Side-chain swaps in an antibody against acylphosphatase

Our target is acylphosphatase from Arthrobacter, a small enzyme that hydrolyzes acyl phosphates. The site is a largely helical surface, bordered by loops and a short stretch of strand.

Here is the target sequence: MNSPQSPSGSARDQIRVTARVSGLVQGVGFRYRVMRQALKLGLTGTVINQADGSVAITAEGLPSALDGLMEWVRSPSAPGAVENVEERHSPATGEFNGFDAG

The binder is an antibody Fv, and we start from this design: VH: EVQLVESGGGLVQPGGSLRLSCAASGFTFSRHIMNWVRQAPGKGLEWVGEIINNGSGSTTHYAESVKGRFTISRDDSKNSLYLQMNSLKTEDTAVYYCARTPVLPPYALNPLDNEDPWGQGTTVTVSS VL: DIVMTQTPLSLSVTPGQPASISCKSSQSLKPSKGDTRLNWVLQKPGQSPQRLIYEVSYRASGVPDRFSGSGSGTDFTLKISRVEAEDVGVYYCMQDLNTDTFGQGTKLEIK

Predicted structure:
């Protein structure tokens, strides 16, 4: 007998990515494109301009969706000019209701 | 079940204003990109614009034909999407559809999030 | 804006025969990593639009397997292996890479 299958993307399988993106990433549409990508990947979280010109991303969801987002961020498709991405992974908290910019 | 219902269409004179509403149900509205799409009589579909979240500024994008005249907003507490149309022109005459951007199947936490709901449309007629 | 160009704009097909609709975009719809952002939408007479195909080739729920999508980069094709009477309508390709834009539509009629 097969176990009942959870809906795709069980909350228990979610992780959090916390990232700091440096380079020419403010004033170039970067946060908008991050939010758009994230929501199409079923992610929740925030993308926030920092005083030093970097952008902070906190995103929660499936590991494969987070990999897709962070690969896109590092790719030439991301607007502006990304120079460096520091990222950390941690368990998801479930605290976000959507994906917001700040 | 996932549903979208548009309302607020009607007859308006050129230069006038009209506000459309879209009531959403059956999904977590705040987690979804929402769109307005229109169709002039006898013509094809034309994307009007999108709203990513209940933010300001860069969270909305518009087709060039409506930029500066139309404003998309949302109220996530009411599961509602809005289209404020100002400075209306006769070429804005169309059926206006509310549509949700689906989450791609491999990434949908809820299978209903990959559905492609469209409303039934609400008709806007701009004429003298 | 990304311009989407469909050919043909009108197609008259004998039932049971195949049909093919071409869509070209003014720029690549593939991000350097990730899925190609090309969709197919059908509007049957008197109905709201419905998405048939996501990301070039993924059929939406309830769409028969006689519908298939293919292509890459800037050139895409929707094929119907055996046209049936219920397939009548206007088919649109649509990109969602940068905002959304539709092709002009291809009207499919039964001969």
């Amino acid at each position: 007998m097969n176990s009942p299958q959870s809906p795709s993307g069980s909350a228990r399988d979610q992780i959090r990515v916390t990232a700091r993106v440096s380079g020419l990433v403010q004033g170039v549409g970067f946060r908008y494109r991050v939010m758009r990508q994230a929501l199409k990947l079923g992610l929740t979280g925030t993308v926030i301009n920092q005083a030093d010109g970097s952008v902070a991303i906190t995103a929660e969801g499936l590991p494969s969706a987070l990999d897709g987002l962070m690969e896109w961020v590092r790719s030439p498709s991301a607007p502006g000019a990304v120079e460096n991405v520091e990222e950390r992974h941690s368990p998801a908290t479930g605290e976000f209701n959507g994906f917001d910019a700040g | 079940e996932v549903q979208l219902v548009e309302s607020g269409g009607g007859l308006v004179q050129p230069g006038g204003s009209l506000r459309l509403s879209c009531a959403a149900s059956g999904f977590t509205f705040s987690r979804h990109i929402m769109n307005w799409v229109r169709q002039a009589p006898g013509k094809g579909l034309e994307w009007v614009g999108e709203i990513i979240n209940n933010g300001s500024g860069s969270t909305t994008h518009y087709a060039e034909s409506v930029k500066g005249r139309f404003t998309i907003s949302r109220d996530d507490s009411k599961n509602s999407l809005y289209l404020q149309m100002n400075s209306l022109k006769t070429e804005d005459t169309a059926v206006y559809y509310c549509a949700r951007t689906p989450v791609l199947p491999p990434y949908a936490l809820n299978p209903l999030d990959n559905e492609d709901p469209w409303g039934q449309g609400t008709t806007v007629t701009v004429s003298s | 804006d990304i311009v989407m160009t469909q050919t043909p704009l009108s197609l008259s097909v004998t039932p049971g025969q195949p049909a093919s609709i071409s869509c070209k975009s003014s720029q690549s719809l593939k991000p350097s990593k990730g899925d190609t952002r090309l969709n197919w939408v059908l509007q049957k007479p008197g109905q709201s639009p419905q998405r048939l195909i996501y990301e070039v080739s993924y059929r939406a729920s309830g769409v028969p397997d006689r519908f298939s999508g293919s292509g890459s980069g800037t050139d895409f094709t929707l094929k119907i292996s055996r046209v049936e009477a219920e397939d009548v309508g206007v088919y649109y390709c649509m990109q969602d890479l940068n905002t959304d834009t539709f092709g002009q539509g291809t009207k499919l009629e039964i001969k």

Numbering runs sequentially along each chain, not by an antibody scheme. I call binder residues heavy or light, and all others belong to the target. Every structure and every change in binding here is predicted by computer, and none is measured in the lab. Each mutant is built on the best design so far, the reference, and compared with it.

We begin with heavy L109P, in CDR-H3, where the leucine rests against target G9, Q14 and L62. The predicted verdict is neutral, so leucine stays. Proline only grazes S8, G9 and Q14, and heavy L104 loses its backbone hydrogen bond with target K40. The leucine's packing apparently contributes little.

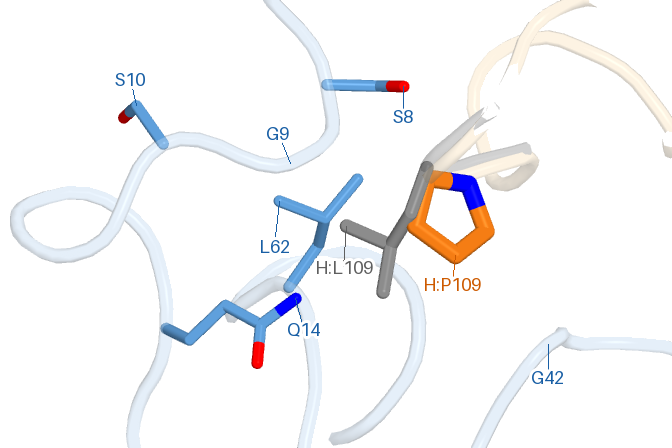
Heavy L109P is shown with the old side chain in gray, the new one in orange, and target residues including S8, G9, Q14 and L62 in blue. The close-ups each come from a single predicted structure, whose polar contacts are dashed; the text follows the consensus of the predictions, so the two can differ.

Next is light R37Y, in CDR-L1. The arginine sits close to target K40, another positive charge. This swap likely favors complex formation, and the mutant becomes the reference. Tyrosine hydrogen bonds to target Q37 and lies against K40, while the backbone of light T99 gains a hydrogen bond to target R36. Plausibly, we have traded repulsion for a compatible contact.

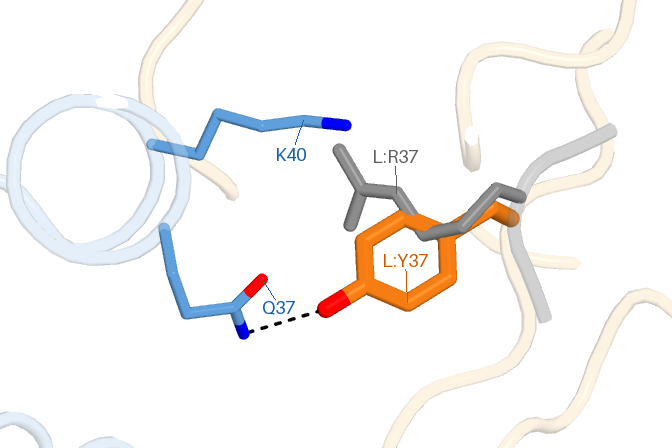
Light R37Y is shown with target Q37 and K40.

In the same loop, light D35T replaces an aspartate that just brushes target L41. It is expected to leave affinity intact, and we set it aside. Threonine makes no lasting contact. Elsewhere, heavy N53 loses its hydrogen bonds to target F99 and D100, while heavy N54 picks up M35 and A101, which may compensate.

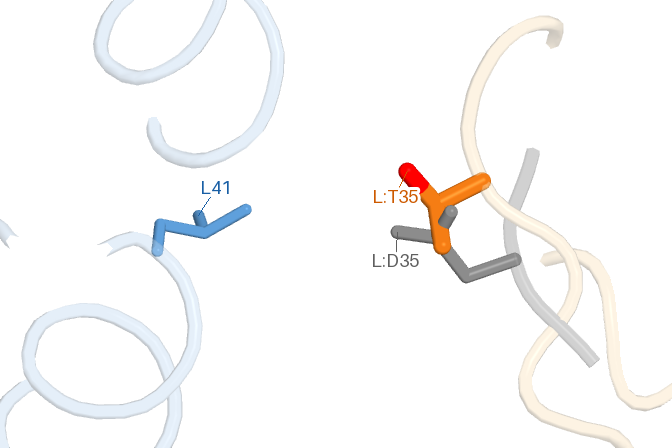
Light D35T appears with target L41.

Now take two swaps together, heavy Y107F and light Y37N. The heavy tyrosine lies against target L41, S64 and A65, and the light one meets Q37 and K40. If both go in, predicted binding stays about the same, so the reference holds. Phenylalanine keeps the same packing, and asparagine hydrogen bonds to K40. This suggests that the earlier gain at light 37 owes more to removing arginine than to adding a ring.

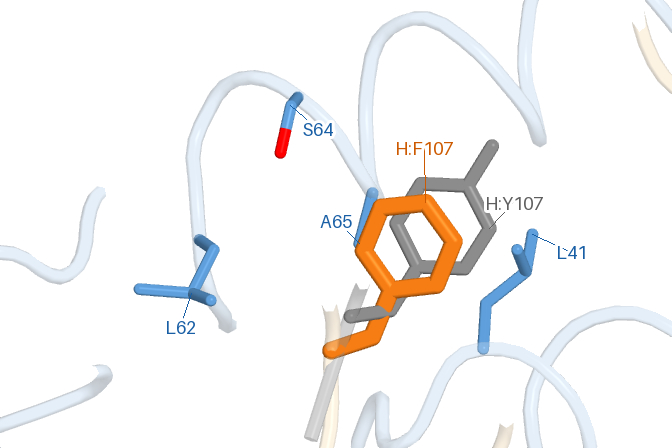
Heavy Y107F is drawn with target L41, L62, S64 and A65.

Heavy I52L, in CDR-H2, alters a residue nestled against target Y32, M35 and R36. The computed change in binding is an increase, and we carry leucine forward. It touches the same residues, so the contacts don't explain the gain. Moving the side chain's branch one carbon outward may simply fit this surface better.

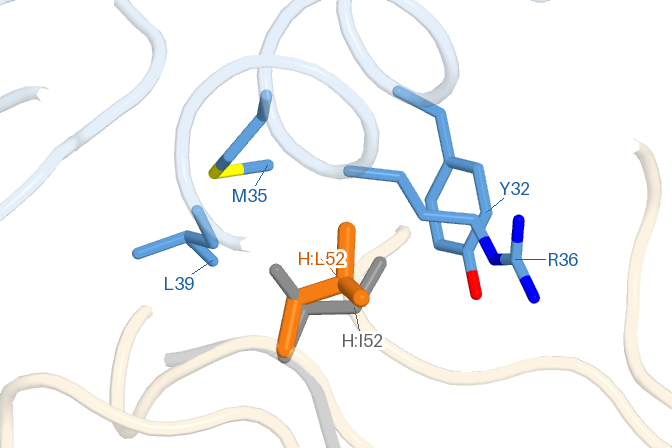
Heavy I52L is shown with target Y32, M35, R36 and L39.

Light N98E, in CDR-L3, replaces an asparagine that in this reference only skims target R33 and R36. The modelled verdict is neutral, and asparagine remains. Glutamate also just skims those arginines. An opposite charge probably offers little when it forms no steady salt bridge.

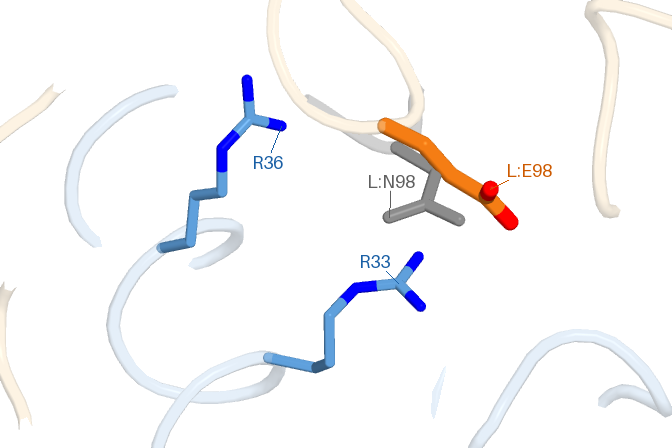
Light N98E appears with target R33 and R36.

Nearby is light D96E. The aspartate forms a salt bridge with target K40, and its backbone hydrogen bonds to R36 and K40. The swap likely leaves complex formation unaffected, and we don't keep it. Glutamate preserves all of these interactions, so either length of acid seems to serve.

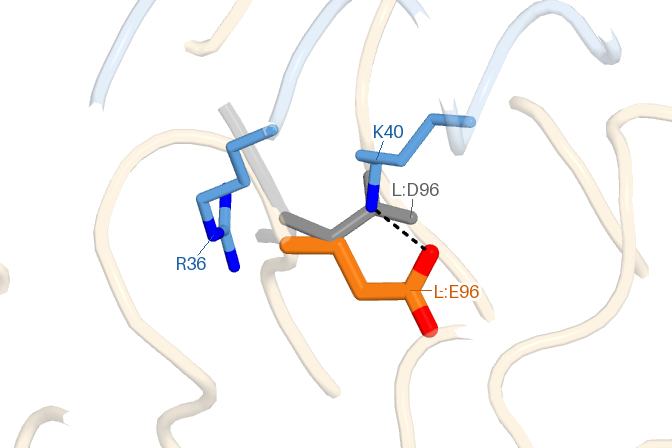
Light D96E is drawn with target R36 and K40.

With light Y37F, we remove the hydroxyl from the tyrosine that bonds to target Q37 and leans on K40. Affinity is expected to hold steady, and tyrosine stays. Phenylalanine sits against both residues without the hydrogen bond, which therefore looks dispensable.

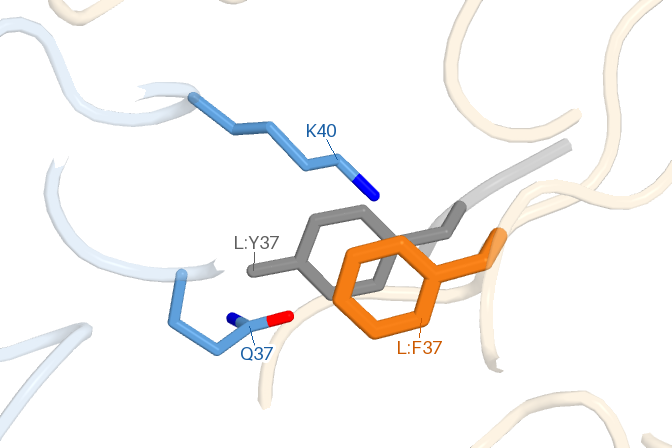
Light Y37F is shown with target Q37 and K40.

Heavy E50W takes us back to CDR-H2. The glutamate hydrogen bonds to target Y32 and lies against R36, forming a salt bridge with it. If tryptophan goes in, binding is predicted to weaken, so we keep glutamate. The ring still contacts R36, but both polar interactions vanish, as do the hydrogen bonds from heavy N53. Bulk seems a poor substitute for the charge pair.

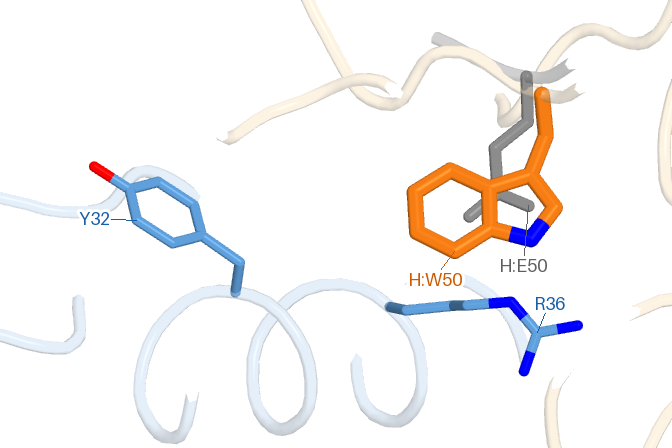
Heavy E50W appears with target Y32 and R36.

Heavy E50L replaces that same partner of Y32 and R36 with an aliphatic side chain. The computed change in binding is a large decrease, and the reference stands. Leucine touches R36 but offers neither polar interaction, and the backbones of light D96 and L97 also lose their hydrogen bonds to R36. Both replacements suggest that this arginine needs an acidic partner here.

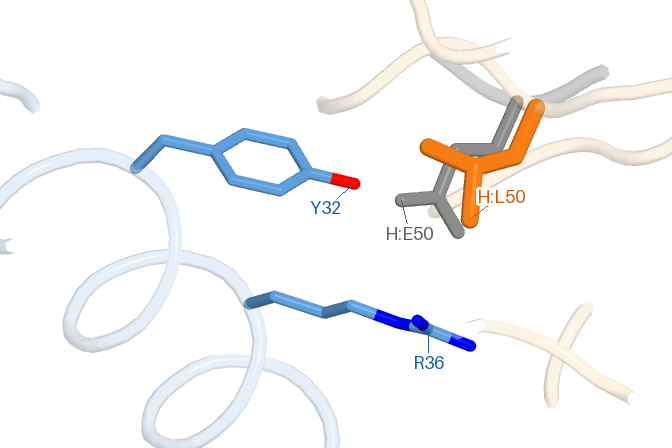
Heavy E50L is drawn with target Y32 and R36.

In CDR-H1, heavy I33V trims a carbon from a side chain touching target R36 and L39. The predicted verdict is a loss, so isoleucine stays. Valine reaches L39 but no longer R36, which probably leaves the arginine less snugly enclosed.

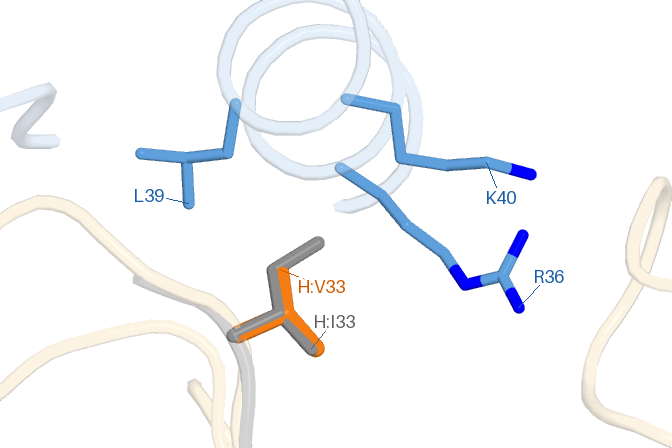
Heavy I33V is shown with target R36, L39 and K40.

Light L97Y changes a CDR-L3 residue whose backbone hydrogen bonds to target R33 and R36. It likely makes no real difference to complex formation, and we leave it behind. Tyrosine retains the backbone bond to R36, loses the one to R33 and adds a hydrogen bond to S77, perhaps an even trade.

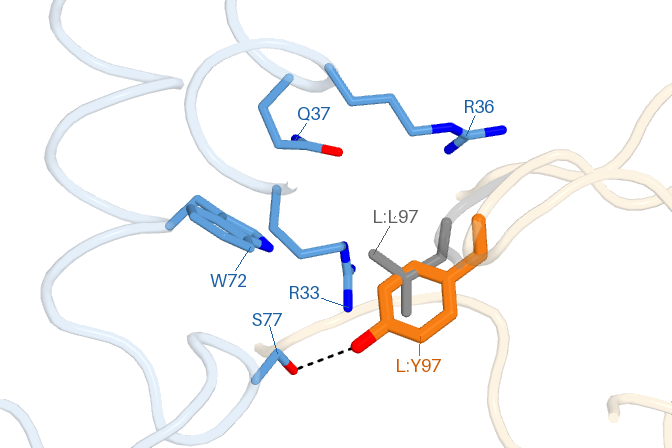
Light L97Y appears with target R33, R36, Q37, W72 and S77.

Now we pair heavy I33V with heavy N53W. The isoleucine contacts target R36 and L39, and the CDR-H2 asparagine hydrogen bonds to target D100 and the backbone of F99. The pair is expected to lower affinity sharply, and neither swap is kept. Valine again misses R36, and tryptophan merely rests on D100. Light L97 also loses its bond to R36, and light Y37 its packing against K40. Since valine alone costs less, tryptophan seems to add harm in this setting, possibly through bulk, because other mutants lose the asparagine's bonds without penalty.

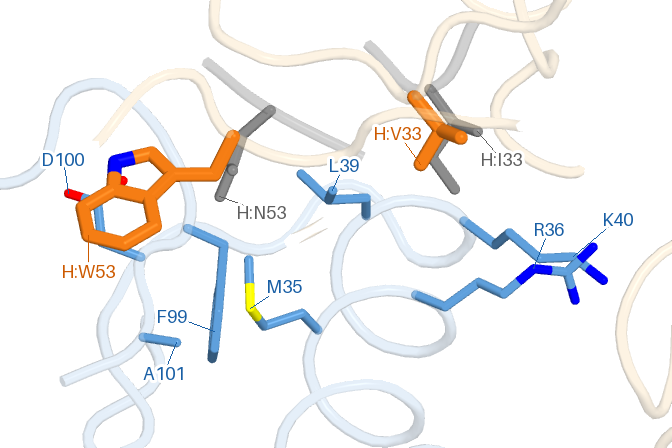
Heavy N53W and heavy I33V are drawn with target residues including R36, L39, F99 and D100.

Another pair is light Y37F with light Y58E. The first tyrosine meets target Q37 and K40, while the second, in CDR-L2, has no stable contact. With both introduced, modelled binding stays about the same, and the reference is unchanged. Phenylalanine still lies against K40, and glutamate finds no partner, which is presumably why it matters little.

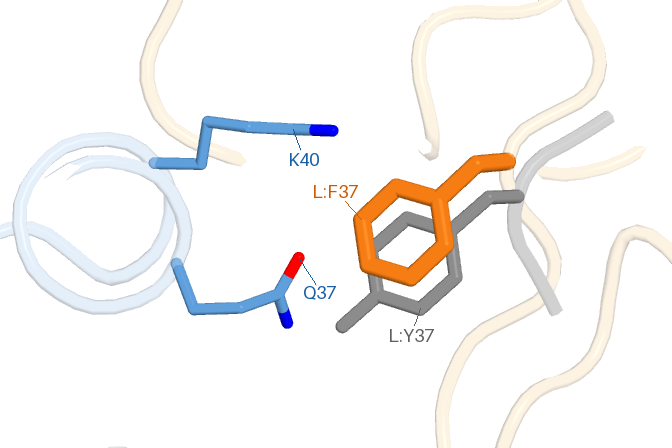
Light Y37F is shown in this mutant with target Q37 and K40.

Heavy R31S, in CDR-H1, shortens an arginine that lies along target N97 and hydrogen bonds to its backbone. The computed change in binding is essentially none, so arginine remains. Serine keeps that hydrogen bond, although heavy N53 loses its bond to target D100. The long side chain appears unnecessary.

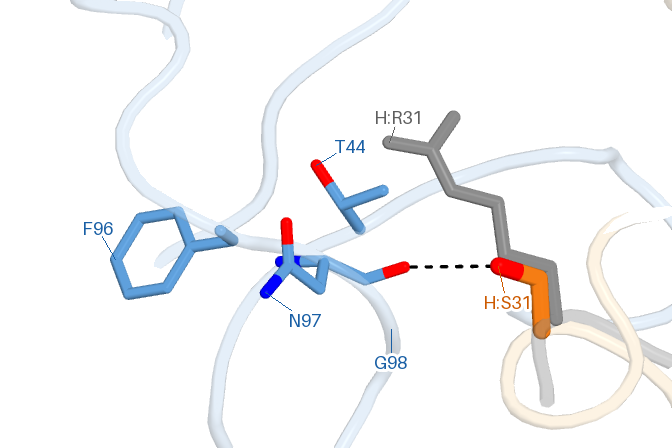
Heavy R31S appears with target T44, F96, N97 and G98.

Consider heavy P106R together with light G34Y. The CDR-H3 proline hardly reaches target L62, and the CDR-L1 glycine only brushes E71. The predicted verdict is a gain, and this mutant becomes the reference. Arginine hydrogen bonds through its backbone to target S8. Tyrosine settles against S64, D67 and G68 and hydrogen bonds to D67, while light S32 and K33 gain contacts with the same helix. A broader interface may explain the gain, but we can't credit either swap alone.

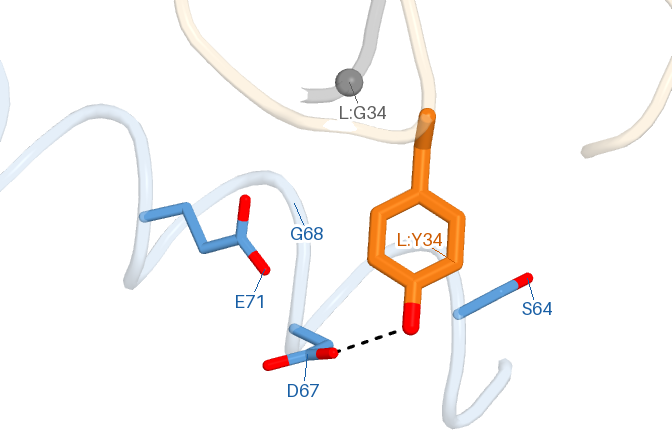
Light G34Y is drawn with target S64, D67, G68 and E71.

That mutant is the best overall, with predicted binding far better than at the start. It carries heavy I52L and P106R, and light G34Y and R37Y.

Here is its sequence: VH: EVQLVESGGGLVQPGGSLRLSCAASGFTFSRHIMNWVRQAPGKGLEWVGEILNNGSGSTTHYAESVKGRFTISRDDSKNSLYLQMNSLKTEDTAVYYCARTPVLPRYALNPLDNEDPWGQGTTVTVSS VL: DIVMTQTPLSLSVTPGQPASISCKSSQSLKPSKYDTYLNWVLQKPGQSPQRLIYEVSYRASGVPDRFSGSGSGTDFTLKISRVEAEDVGVYYCMQDLNTDTFGQGTKLEIK

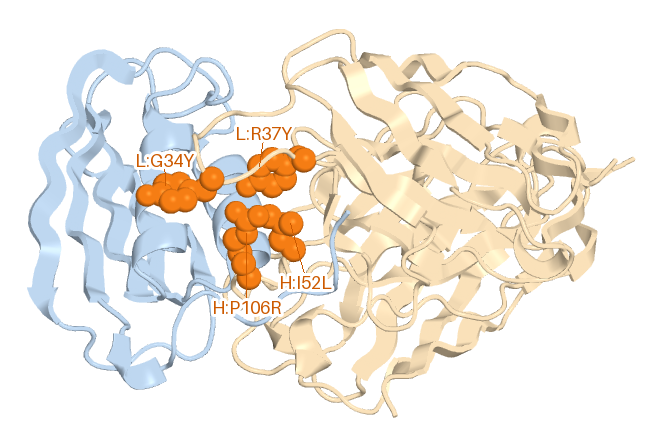
The whole final complex is shown with the target in pale blue, the binder in pale orange, and the side chains that differ from the start as orange spheres.

So what does this target want? The predictions favor, above all, a binder that surrounds target R36. That means glutamate at heavy 50 for the salt bridge, isoleucine at heavy 33 for reach, and leucine at heavy 52 against Y32, M35 and R36. The CDR-L3 backbone and light D100 complete the enclosure, though that aspartate is untested.

Beside target K40, they favor an uncharged residue at light 37, and accept either acid at light 96. They also favor tyrosine at light 34 and arginine at heavy 106, taken as a pair. Heavy 31 and 109 and light 35, 97 and 98 tolerate the swaps we have seen. What the predictions disfavor is arginine at light 37, a hydrophobic residue at heavy 50, and a shorter side chain at heavy 33, especially alongside tryptophan at heavy 53.